A binder at this site has to cover greasy side chains while satisfying the charges that lie right beside them. The target is the antitoxin Xre/MbcA/ParS-like toxin-binding domain-containing protein of Marinobacter psychrophilus, and the site mixes leucine, valine and phenylalanine with glutamate, arginine and histidine across helices and loops. The binder is an antibody Fv.

Target sequence: MKQPDKTLGELQADLVAASQQLFEGDLGAADAWLNRPLRAIGYERPVDCMESAESVRKMLDVIGRLEHGVFN

Starting Fv: VH: QVQLQQPGTELVNPGASLKMSCKTSGYTITSHSTHWVKQTPGQGLEWIGAIDPKKNQTSYSQKFKGKATLTTDTSSSTAYMQLSSLTSEDSAVYYCARALFFSFQYWGQGTSVTVSS VL: QIVLTQSPSSLAVSVGEKVTLSCKSSQSLLDPEYEEIYLAWYQQKSGRSPKLLLHWVSTRASGVPDRFTGSGSGTDFTLTISSVKAEDLAVYYCQQSVEMPLTFGGGTKLEIK

In silico complex, binder last:
């Protein structure tokens, strides 16, 4: 799902919320995941991808892929 | 707590259709794909297909195209699989499962289907 | 489609022994875009649904004991149980998610003597 017209701040809030939902409300696990390098993004941490709308949208797509499996 | 609840047993006649349910709770059904798996002693575990209700997409193993139809009723948080034109080869245990991290994290208890003569 | 071949088909071991189960894939399970290997392991006890043990080769699912470990790369994967307990009596399946149709191995039946 594309999220046009959102500010960077709104996209950042979306990423935090999506990570919390990925871990089903475990805020500590979500925070740990946001701070852990991920192979899917070249071993960068998700928190370090929050500086542009494009990188935040890429992270939201990663979460969607993790939630829905092989639908590409 | 995430749960997928399935009816335990179904006895059906050859040639009939069967629509079985997978009632979910503990999560929003549109937030994850639902997959269906068939288990028999001879064929083991076989993936039937999946439905992504957020994107309104389904995918089927070629073996089950025309046999299985997957739907979701988001208002009741229930996924369905319909099997058509039942034969004795459709006798099996059928599971629904919720995907996460490219694996099946939660499974229903399974519906044991027996197609009698 | 990707064929997963598990070996042995069955084995019996004593409590406390180390067990290594093999899963071999007919082709690589690496997703080159995300550089992840989509291989999962499940435990299934008689009369029950499968239970996820590991995903991404070696990542344990929540609540899975440390004695279950996974390893491998490319096409050759193993599930190791470092010290078998009586409750580990089950059939173990590997499964790939790199491409559709998703496929499972034929299973390895573990018996406890």
């Amino acid at each position: 799902m594309k999220q046009p017209d959102k500010t960077l701040g709104e996209l950042q809030a979306d990423l935090v919320a999506a990570s919390q939902q990925l871990f089903e409300g475990d805020l500590g696990a979500a925070d740990a995941w946001l701070n852990r390098p991920l192979r899917a993004i070249g071993y960068e941490r998700p928190v370090d991808c929050m500086e542009s709308a494009e990188s935040v949208r890429k992270m939201l797509d990663v979460i969607g892929r993790l939630e829905h499996g092989v639908f590409n | 707590q995430v749960q997928l609840q399935q009816p335990g047993t179904e006895l059906v006649n050859p040639g009939a259709s069967l629509k079985m349910s997978c009632k979910t709770s503990g999560y929003t059904i549109t937030s994850h794909s639902t997959h269906w798996v068939k288990q028999t002693p001879g064929q083991g575990l076989e993936w039937i297909g999946a439905i992504d209700p957020k994107k309104n997409q389904t995918s089927y193993s070629q073996k089950f195209k025309g046999k299985a139809t997957l739907t979701t009723d988001t208002s009741s948080s229930t996924a369905y699989m319909q099997l058509s034109s039942l034969t004795s080869e459709d006798s099996a245990v059928y599971y629904c499962a919720r995907a996460l991290f490219f694996s099946f994290q939660y499974w229903g208890q399974g519906t044991s289907v027996t197609v009698s003569s | 489609q990707i064929v997963l071949t598990q070996s042995p088909s069955s084995l019996a071991v004593s409590v406390g022994e180390k067990v290594t189960l093999s899963c071999k894939s007919s082709q690589s399970l690496l997703d080159p875009e995300y550089e992840e290997i989509y291989l999962a392991w499940y435990q299934q006890k008689s009369g029950r649904s499968p239970k996820l043990l590991l995903h991404w080769v070696s990542t344990r699912a929540s609540g899975v004991p440390d004695r279950f470990t996974g390893s491998g790369s490319g096409t050759d994967f193993t599930l190791t149980i470092s010290s078998v307990k009586a409750e580990d009596l089950a059939v173990y399946y590997c499964q790939q998610s790199v491409e559709m149709p998703l496929t499972f191995g034929g299973g390895t039946k573990l018996e406890i003597k």

All structures and outcomes here are model predictions, untested by experiment. Numbering runs sequentially along each chain. Binder residues are marked heavy or light, and unmarked residues belong to the target. Each trial builds on the baseline, the best design so far.

## Trial 1

The first substitutions are heavy S31G, D52E and F102L. Heavy Ser31 makes a backbone hydrogen bond to His68, heavy Asp52 hydrogen-bonds to His68 and lies against Phe71, and heavy Phe102 covers Arg65 and Gly69. The variant is predicted to perform worse than the baseline. It has no reliable pose, so the cause cannot be traced.

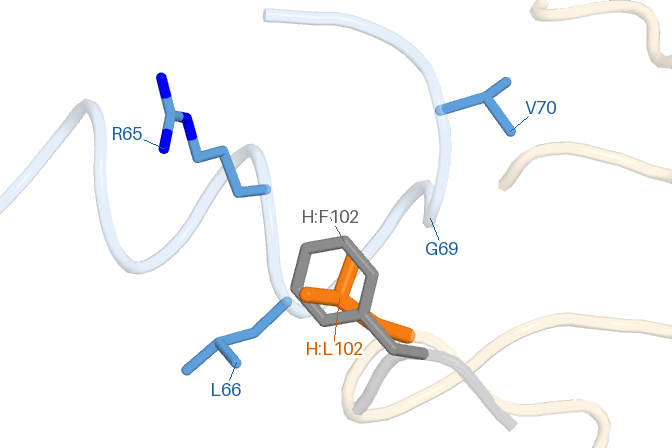
Heavy F102L near Arg65, Leu66, Gly69 and Val70, with the old side chain gray, the new one orange and the target's residues blue. Here and below, any dashes link polar atoms that lie close in one sampled model; a bond that most other predictions lack is treated as absent in the text.

## Trial 2

Heavy S33M replaces a serine that hydrogen-bonds to His68 and touches Phe71, while light S97W replaces one that grazes Val70. Computationally, this binder compares unfavorably with the baseline. Its placement is uncertain, but methionine lacks the serine's hydroxyl, and both new residues may be too bulky.

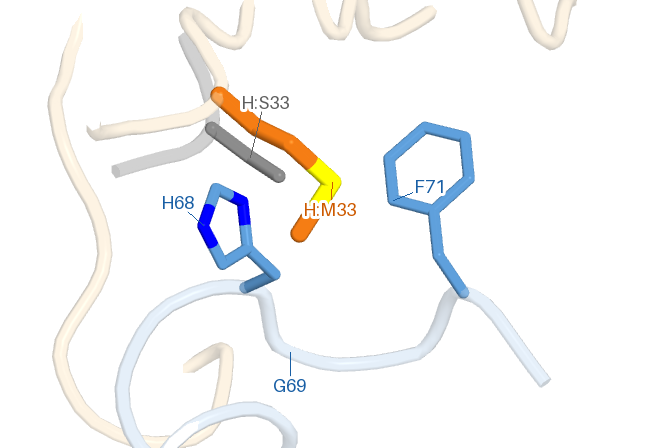
Heavy S33M laid onto the baseline pose, beside His68, Gly69 and Phe71.

## Trial 3

Heavy A50P comes with light D31E and Y34S. Heavy Ala50 rests on Phe71, light Asp31 forms a salt bridge with Arg65, and light Tyr34 meets Ala40 and Arg65. Predicted affinity worsens, and no convincing pose emerges. Disturbing both light-chain partners of Arg65 could be responsible, as could the proline.

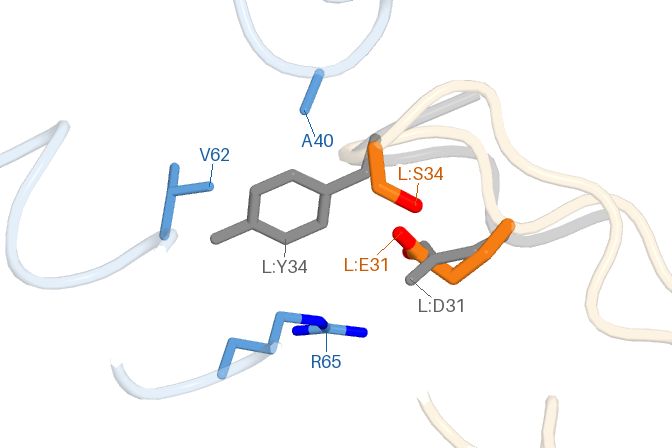
Light Y34S and D31E laid onto the baseline pose, near Ala40, Val62 and Arg65.

## Trial 4

Heavy F102D and light Y34E exchange two rings lying against Arg65 for acids. The modelled hold on the target is looser, with no dependable pose. Acids might seem natural partners for arginine, but the rings probably cover its aliphatic stem and flat guanidinium in a way carboxylates cannot.

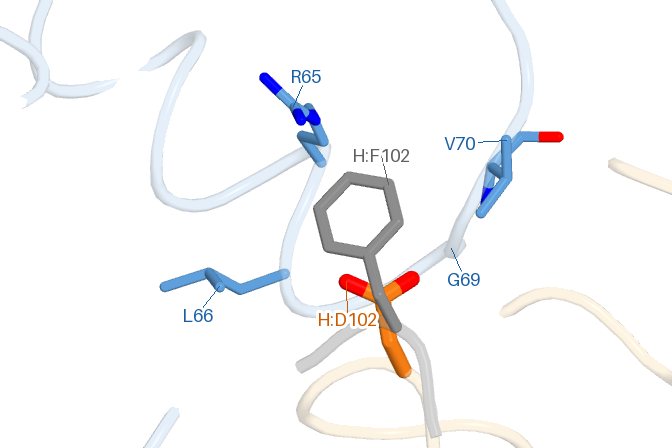
Heavy F102D near Arg65, Leu66, Gly69 and Val70.

## Trial 5

Heavy A99F and L100G alter neighbors in CDR-H3, where the alanine only brushes Glu67 and the leucine sits against it. The predicted grip is far tighter than before, and this becomes the baseline.

Heavy Phe99 lies along Leu66, Glu67, His68 and Gly69, while heavy Gly100 just reaches Leu66. Heavy Ser33 trades a hydrogen bond to His68 for a backbone one to Glu67. Moving the bulk one position along probably seats the loop better on the helix end, with glycine making room, though the two effects cannot be separated.

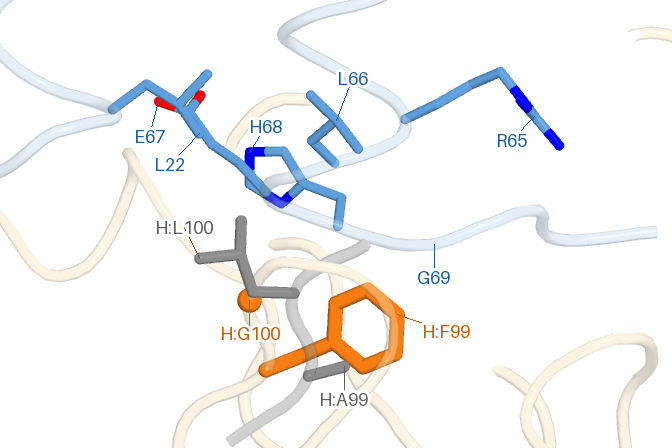
Heavy A99F and L100G beside Leu22 and the stretch from Arg65 to Gly69.

## Trial 6

Here the substitutions are heavy I51M, D52N and F101Y. Heavy Ile51 skims Phe71, heavy Asp52 engages His68 and Phe71, and heavy Phe101 contacts Leu22, Phe23 and Leu66. The variant is predicted to perform far worse than the baseline.

Heavy Met51 and Asn52 preserve their predecessors' contacts. Heavy Tyr101 keeps Leu22 and a backbone hydrogen bond to Leu66, but no longer packs against Phe23 or Leu66. A hydroxyl in this greasy patch is the likeliest problem.

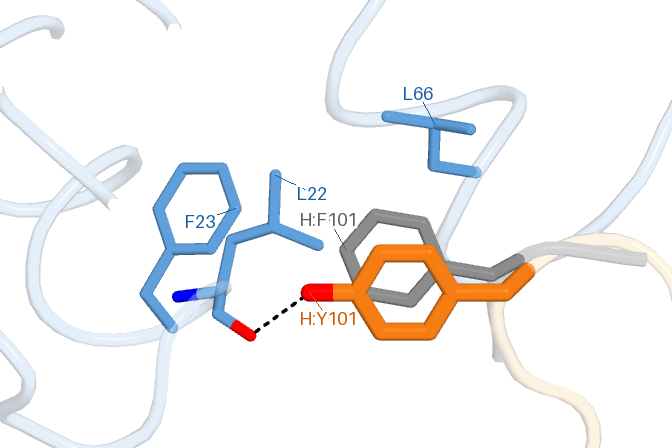
Heavy F101Y among Leu22, Phe23 and Leu66.

## Trial 7

Heavy H35R and S59R replace a histidine at the fringe of His68 and a serine against Phe71. Computed binding compares very unfavorably with the baseline. The model cannot place the variant with confidence; two long cations may simply crowd this region.

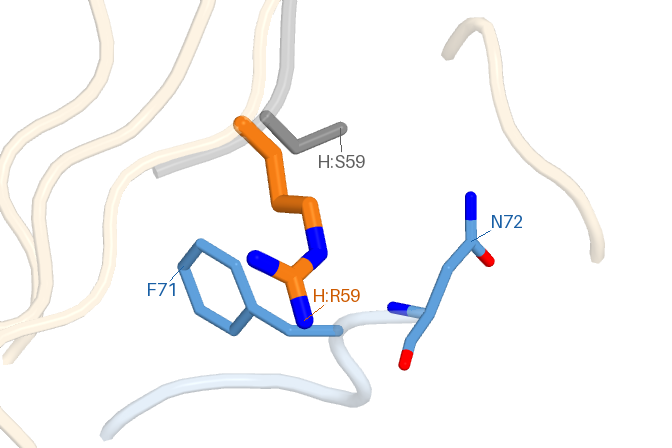
Heavy S59R laid onto the baseline pose, near Phe71 and Asn72.

## Trial 8

Heavy S31V and H32F join light E33Y. Heavy Ser31 bonds to His68 through its backbone, heavy His32 touches Glu67, and light Glu33 makes a backbone hydrogen bond to Arg39. Predicted affinity improves, and all three are carried forward.

Heavy Val31 keeps the backbone bond and adds packing with Gln21 and Glu67, while heavy Phe32 spans Leu22, Glu24 and Glu67. Light Tyr33 gives up Arg39 to lie against Ala40 and Arg65 and hydrogen-bond to Asp61. The gain plausibly comes from covering more surface, including the carbon stems of charged residues.

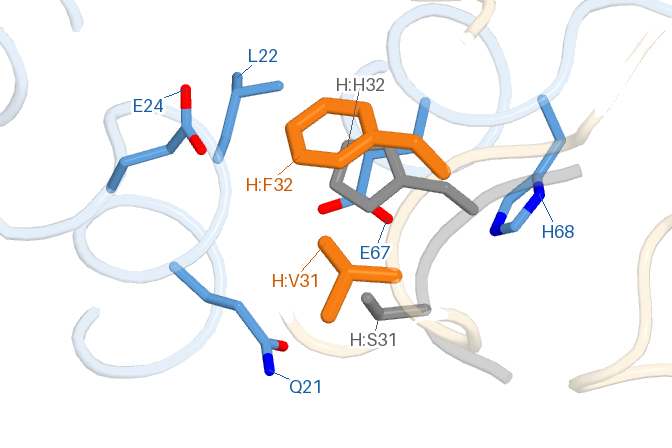
Heavy H32F and S31V beside Gln21, Leu22, Glu24, Glu67 and His68.

## Trial 9

Heavy Y27F removes a hydroxyl from a residue at the edge of Glu24, and heavy F99Y adds one to the ring on Glu67, His68 and Gly69. The modelled hold is much looser. Heavy Phe27 remains peripheral, while heavy Tyr99 loses Glu67. The added hydroxyl may displace the ring, although a cost from heavy Y27F cannot be excluded.

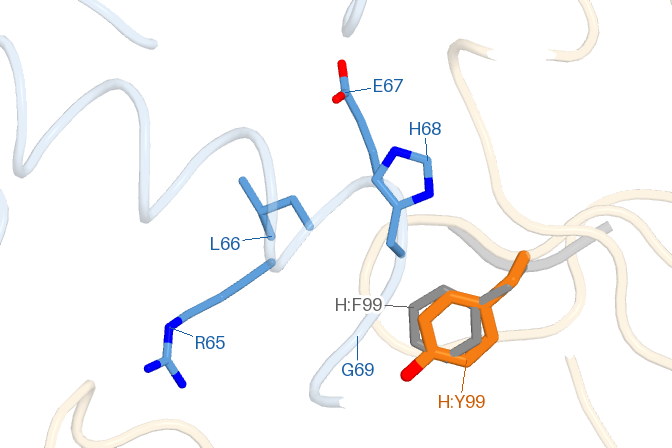
Heavy F99Y along the stretch from Arg65 to Gly69.

## Trial 10

Heavy D52Q lengthens the residue facing His68 and Phe71, and heavy R98L replaces the salt-bridge partner of Glu24. The predicted grip is far weaker than before, and the pose is unresolved. Leucine cannot pair with Glu24, and glutamine may overshoot His68.

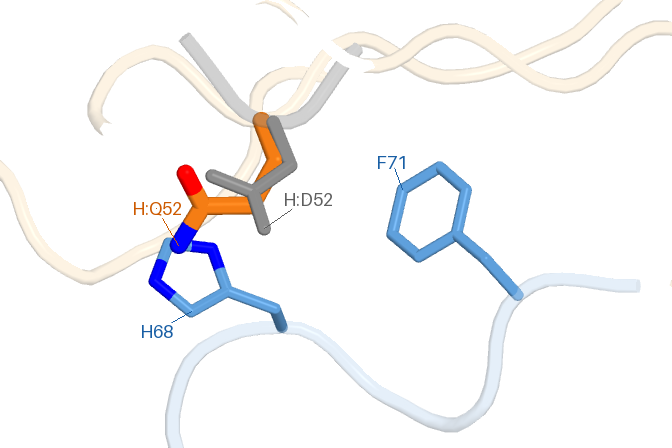
Heavy D52Q laid onto the baseline pose, beside His68 and Phe71.

## Trial 11

Heavy D52N is paired with light Y34H. Heavy Asp52 still engages His68 and Phe71, and light Tyr34 now hydrogen-bonds to the target's Trp33 and touches Val62 and Leu66. The variant is predicted to perform better than the baseline and replaces it.

Heavy Asn52 keeps the same contacts without the charge, and light His34 settles against Val62 and Arg65. The contacts do not clearly explain the gain, but heavy D52N now looks an unlikely culprit in trial 6.

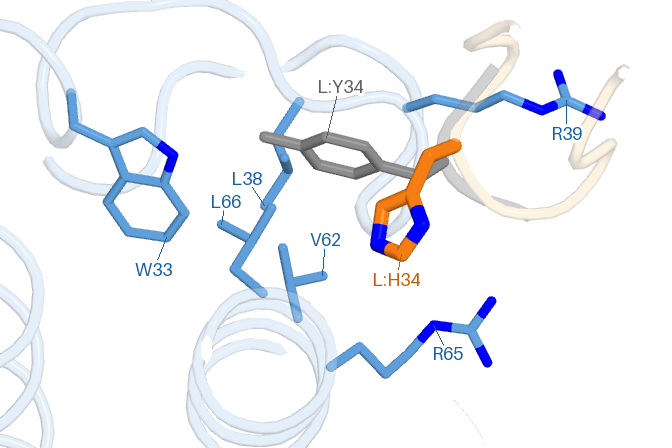
Light Y34H near the target's Trp33, Leu38, Arg39, Val62, Arg65 and Leu66.

## Trial 12

Light H34W enlarges the ring on Val62 and Arg65. Light M100T shortens a residue that touches Val70 and Phe71 and makes a backbone hydrogen bond to Asn72. Computationally, the variant binds much less favorably than the baseline.

Light Trp34 adds Ala40 and Leu66, but light Thr100 retains only Phe71, and heavy Asn52 and Gln57 both lose that ring. Releasing the target's C-terminal tail probably outweighs the added coverage.

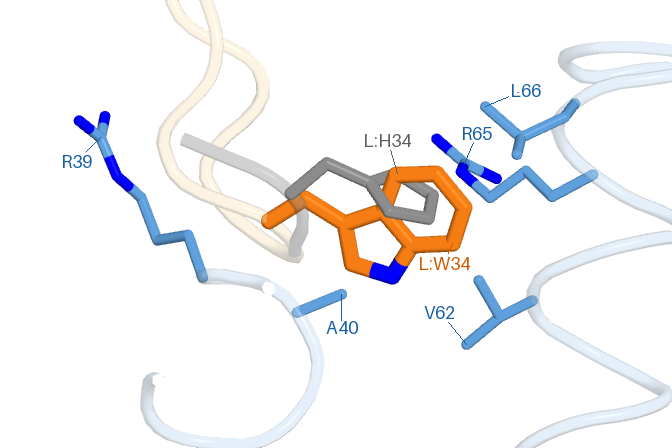
Light H34W near Arg39, Ala40, Val62, Arg65 and Leu66.

## Trial 13

Heavy F32M and F99L replace the ring spanning Leu22, Glu24 and Glu67 and the ring lying on Glu67, His68 and Gly69. Predicted affinity falls sharply. Heavy Met32 keeps only Glu67, heavy Leu99 only His68, and light Glu35 loses a salt bridge with Arg39. Hydrophobicity alone seems insufficient where a broad, flat side chain can reach several residues.

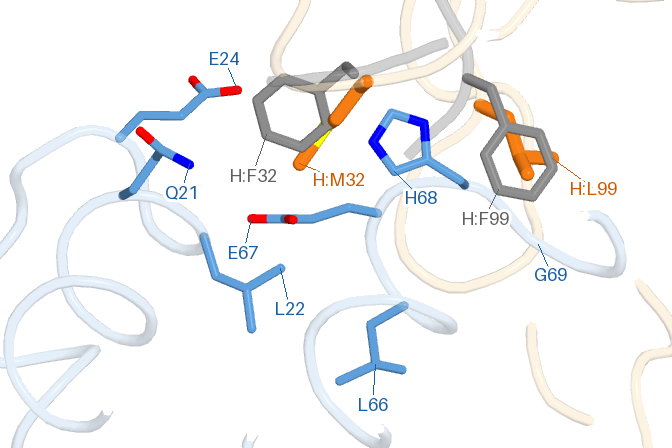
Heavy F32M and F99L near Gln21, Leu22, Glu24 and the stretch from Leu66 to Gly69.

## Trial 14

Heavy G26T changes a glycine that grazes Glu24, and heavy R98P changes the arginine paired with it. The modelled hold is far looser, with no trustworthy pose. As in trial 10, the salt bridge cannot form, and proline may also distort the base of CDR-H3.

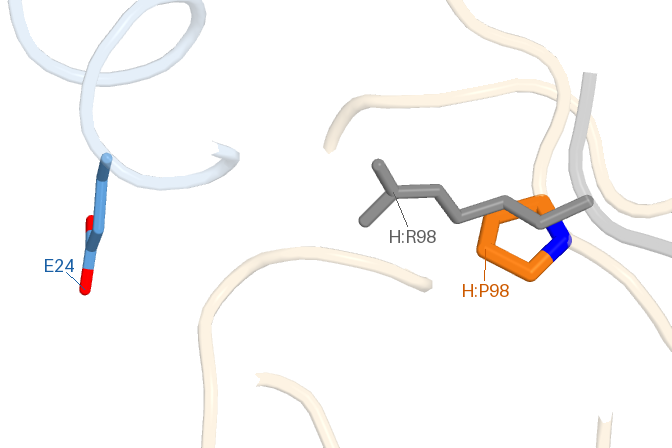
Heavy R98P near Glu24.

## Trial 15

Heavy T58S trims a residue marginal to Phe71, and heavy F101L replaces the ring on Leu22, Phe23 and Leu66. The predicted grip is much looser than before.

Heavy Leu101 keeps all those partners and the backbone bond to Leu66, and heavy Tyr106 even gains a hydrogen bond to Glu24. However, heavy Val31 loses Glu67, heavy Phe32 loses Glu24, and light His34 loses Arg65. Leucine may fill the patch less well and shift the Fv, but the contacts explain so large a drop only partly.

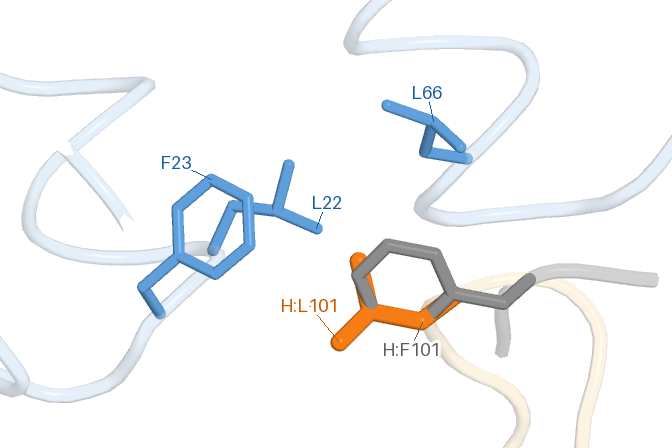
Heavy F101L among Leu22, Phe23 and Leu66.

## Trial 16

Heavy Q57V and G100D accompany light P32E. Heavy Gln57 lies against Phe71, heavy Gly100 skims Leu66, and light Pro32 makes a backbone hydrogen bond to Arg39. The variant is predicted to perform far worse than the baseline. No pose is credible, though an acid may fit poorly where glycine left room beside a leucine.

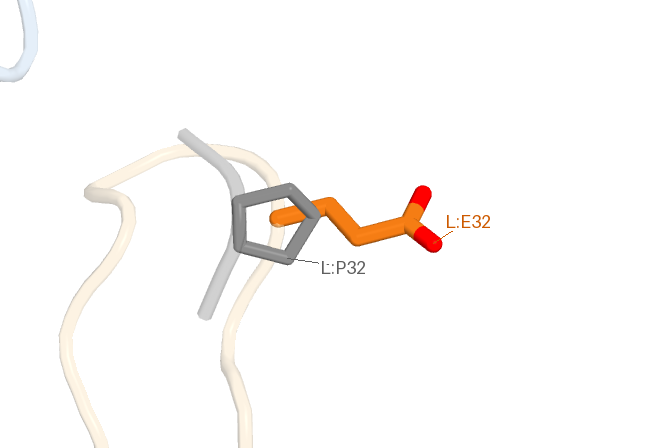
Light P32E, with no target residue close enough to be drawn.

## Trial 17

Heavy F32M again replaces the ring on Leu22, Glu24 and Glu67, this time with heavy A50V beside Phe71. Computed binding is far less favorable than the baseline's. Heavy Val50 still touches Phe71, but heavy Met32 again keeps only Glu67, which heavy Val31 loses. The repeated pattern suggests that the ring matters, although neither trial isolates it.

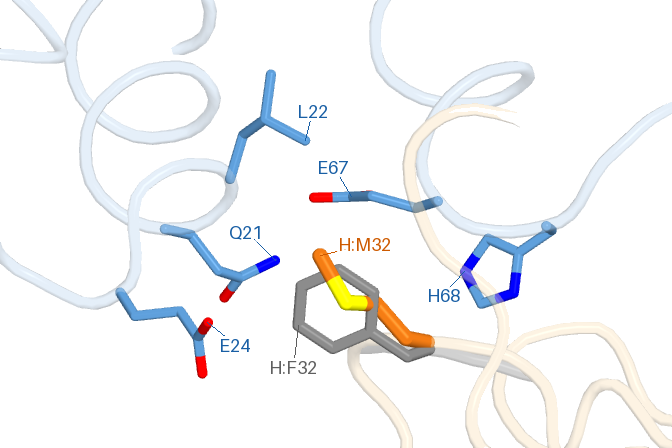
Heavy F32M near Gln21, Leu22, Glu24, Glu67 and His68.

## Trial 18

Heavy Y27F, at the margin of Glu24, is combined with heavy A50L, against Phe71. Predicted affinity worsens. Heavy Phe27 stays peripheral, and heavy Leu50 keeps Phe71. That ring gains heavy His35, heavy Phe99 and light Leu102 as neighbors but loses heavy Asn52, Gln57 and Ser59, as though leucine pushes it out of its CDR-H2 seat.

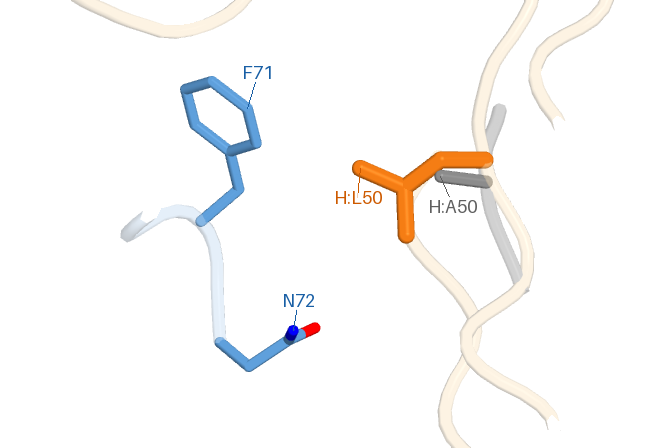
Heavy A50L beside Phe71 and Asn72.

## What this target wants

The best design comes from trial 11 and carries heavy S31V, H32F, D52N, A99F and L100G with light E33Y and Y34H. It is predicted to bind far better than the starting Fv, with a confidently modelled interface.

Final Fv: VH: QVQLQQPGTELVNPGASLKMSCKTSGYTITVFSTHWVKQTPGQGLEWIGAINPKKNQTSYSQKFKGKATLTTDTSSSTAYMQLSSLTSEDSAVYYCARFGFFSFQYWGQGTSVTVSS VL: QIVLTQSPSSLAVSVGEKVTLSCKSSQSLLDPYHEEIYLAWYQQKSGRSPKLLLHWVSTRASGVPDRFTGSGSGTDFTLTISSVKAEDLAVYYCQQSVEMPLTFGGGTKLEIK

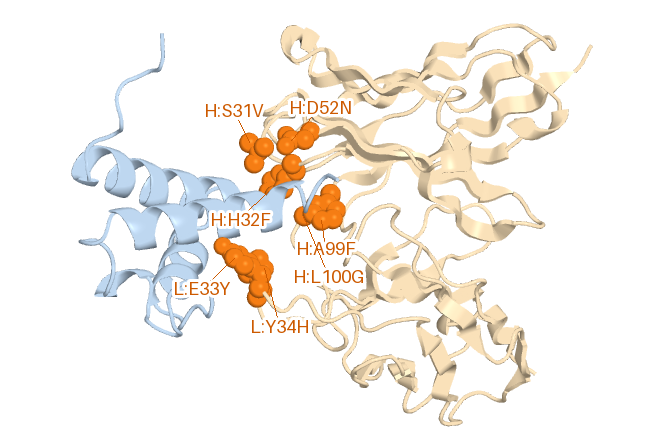
The final complex, with the target pale blue, the binder pale orange and the side chains that differ from the start shown as orange spheres.

The predictions favor phenylalanine at heavy 32, 99 and 101, covering Leu22, Phe23 and the helix end from Leu66 to Gly69, with glycine at heavy 100 and valine at heavy 31. Arg65 suits rings at heavy 102 and light 33 and 34, alongside its salt bridge to light Asp31. The other charge pairs to keep are heavy Arg98 with Glu24 and light Glu35 with Arg39.

His68 is best served by short hydrogen-bonding residues, serine at heavy 33 and asparagine at heavy 52. The target's tail favors a small residue at heavy 50, leaving Phe71 against heavy Gln57 and Ser59, and a long methionine at light 100 to reach Val70.

Since substitutions always came in groups, the cautions are inferences. The predictions argue against tyrosine or leucine at heavy 99 and 101, methionine at heavy 32, acids in place of the rings around Arg65, loss of heavy Arg98, and extra bulk around His68 and Phe71.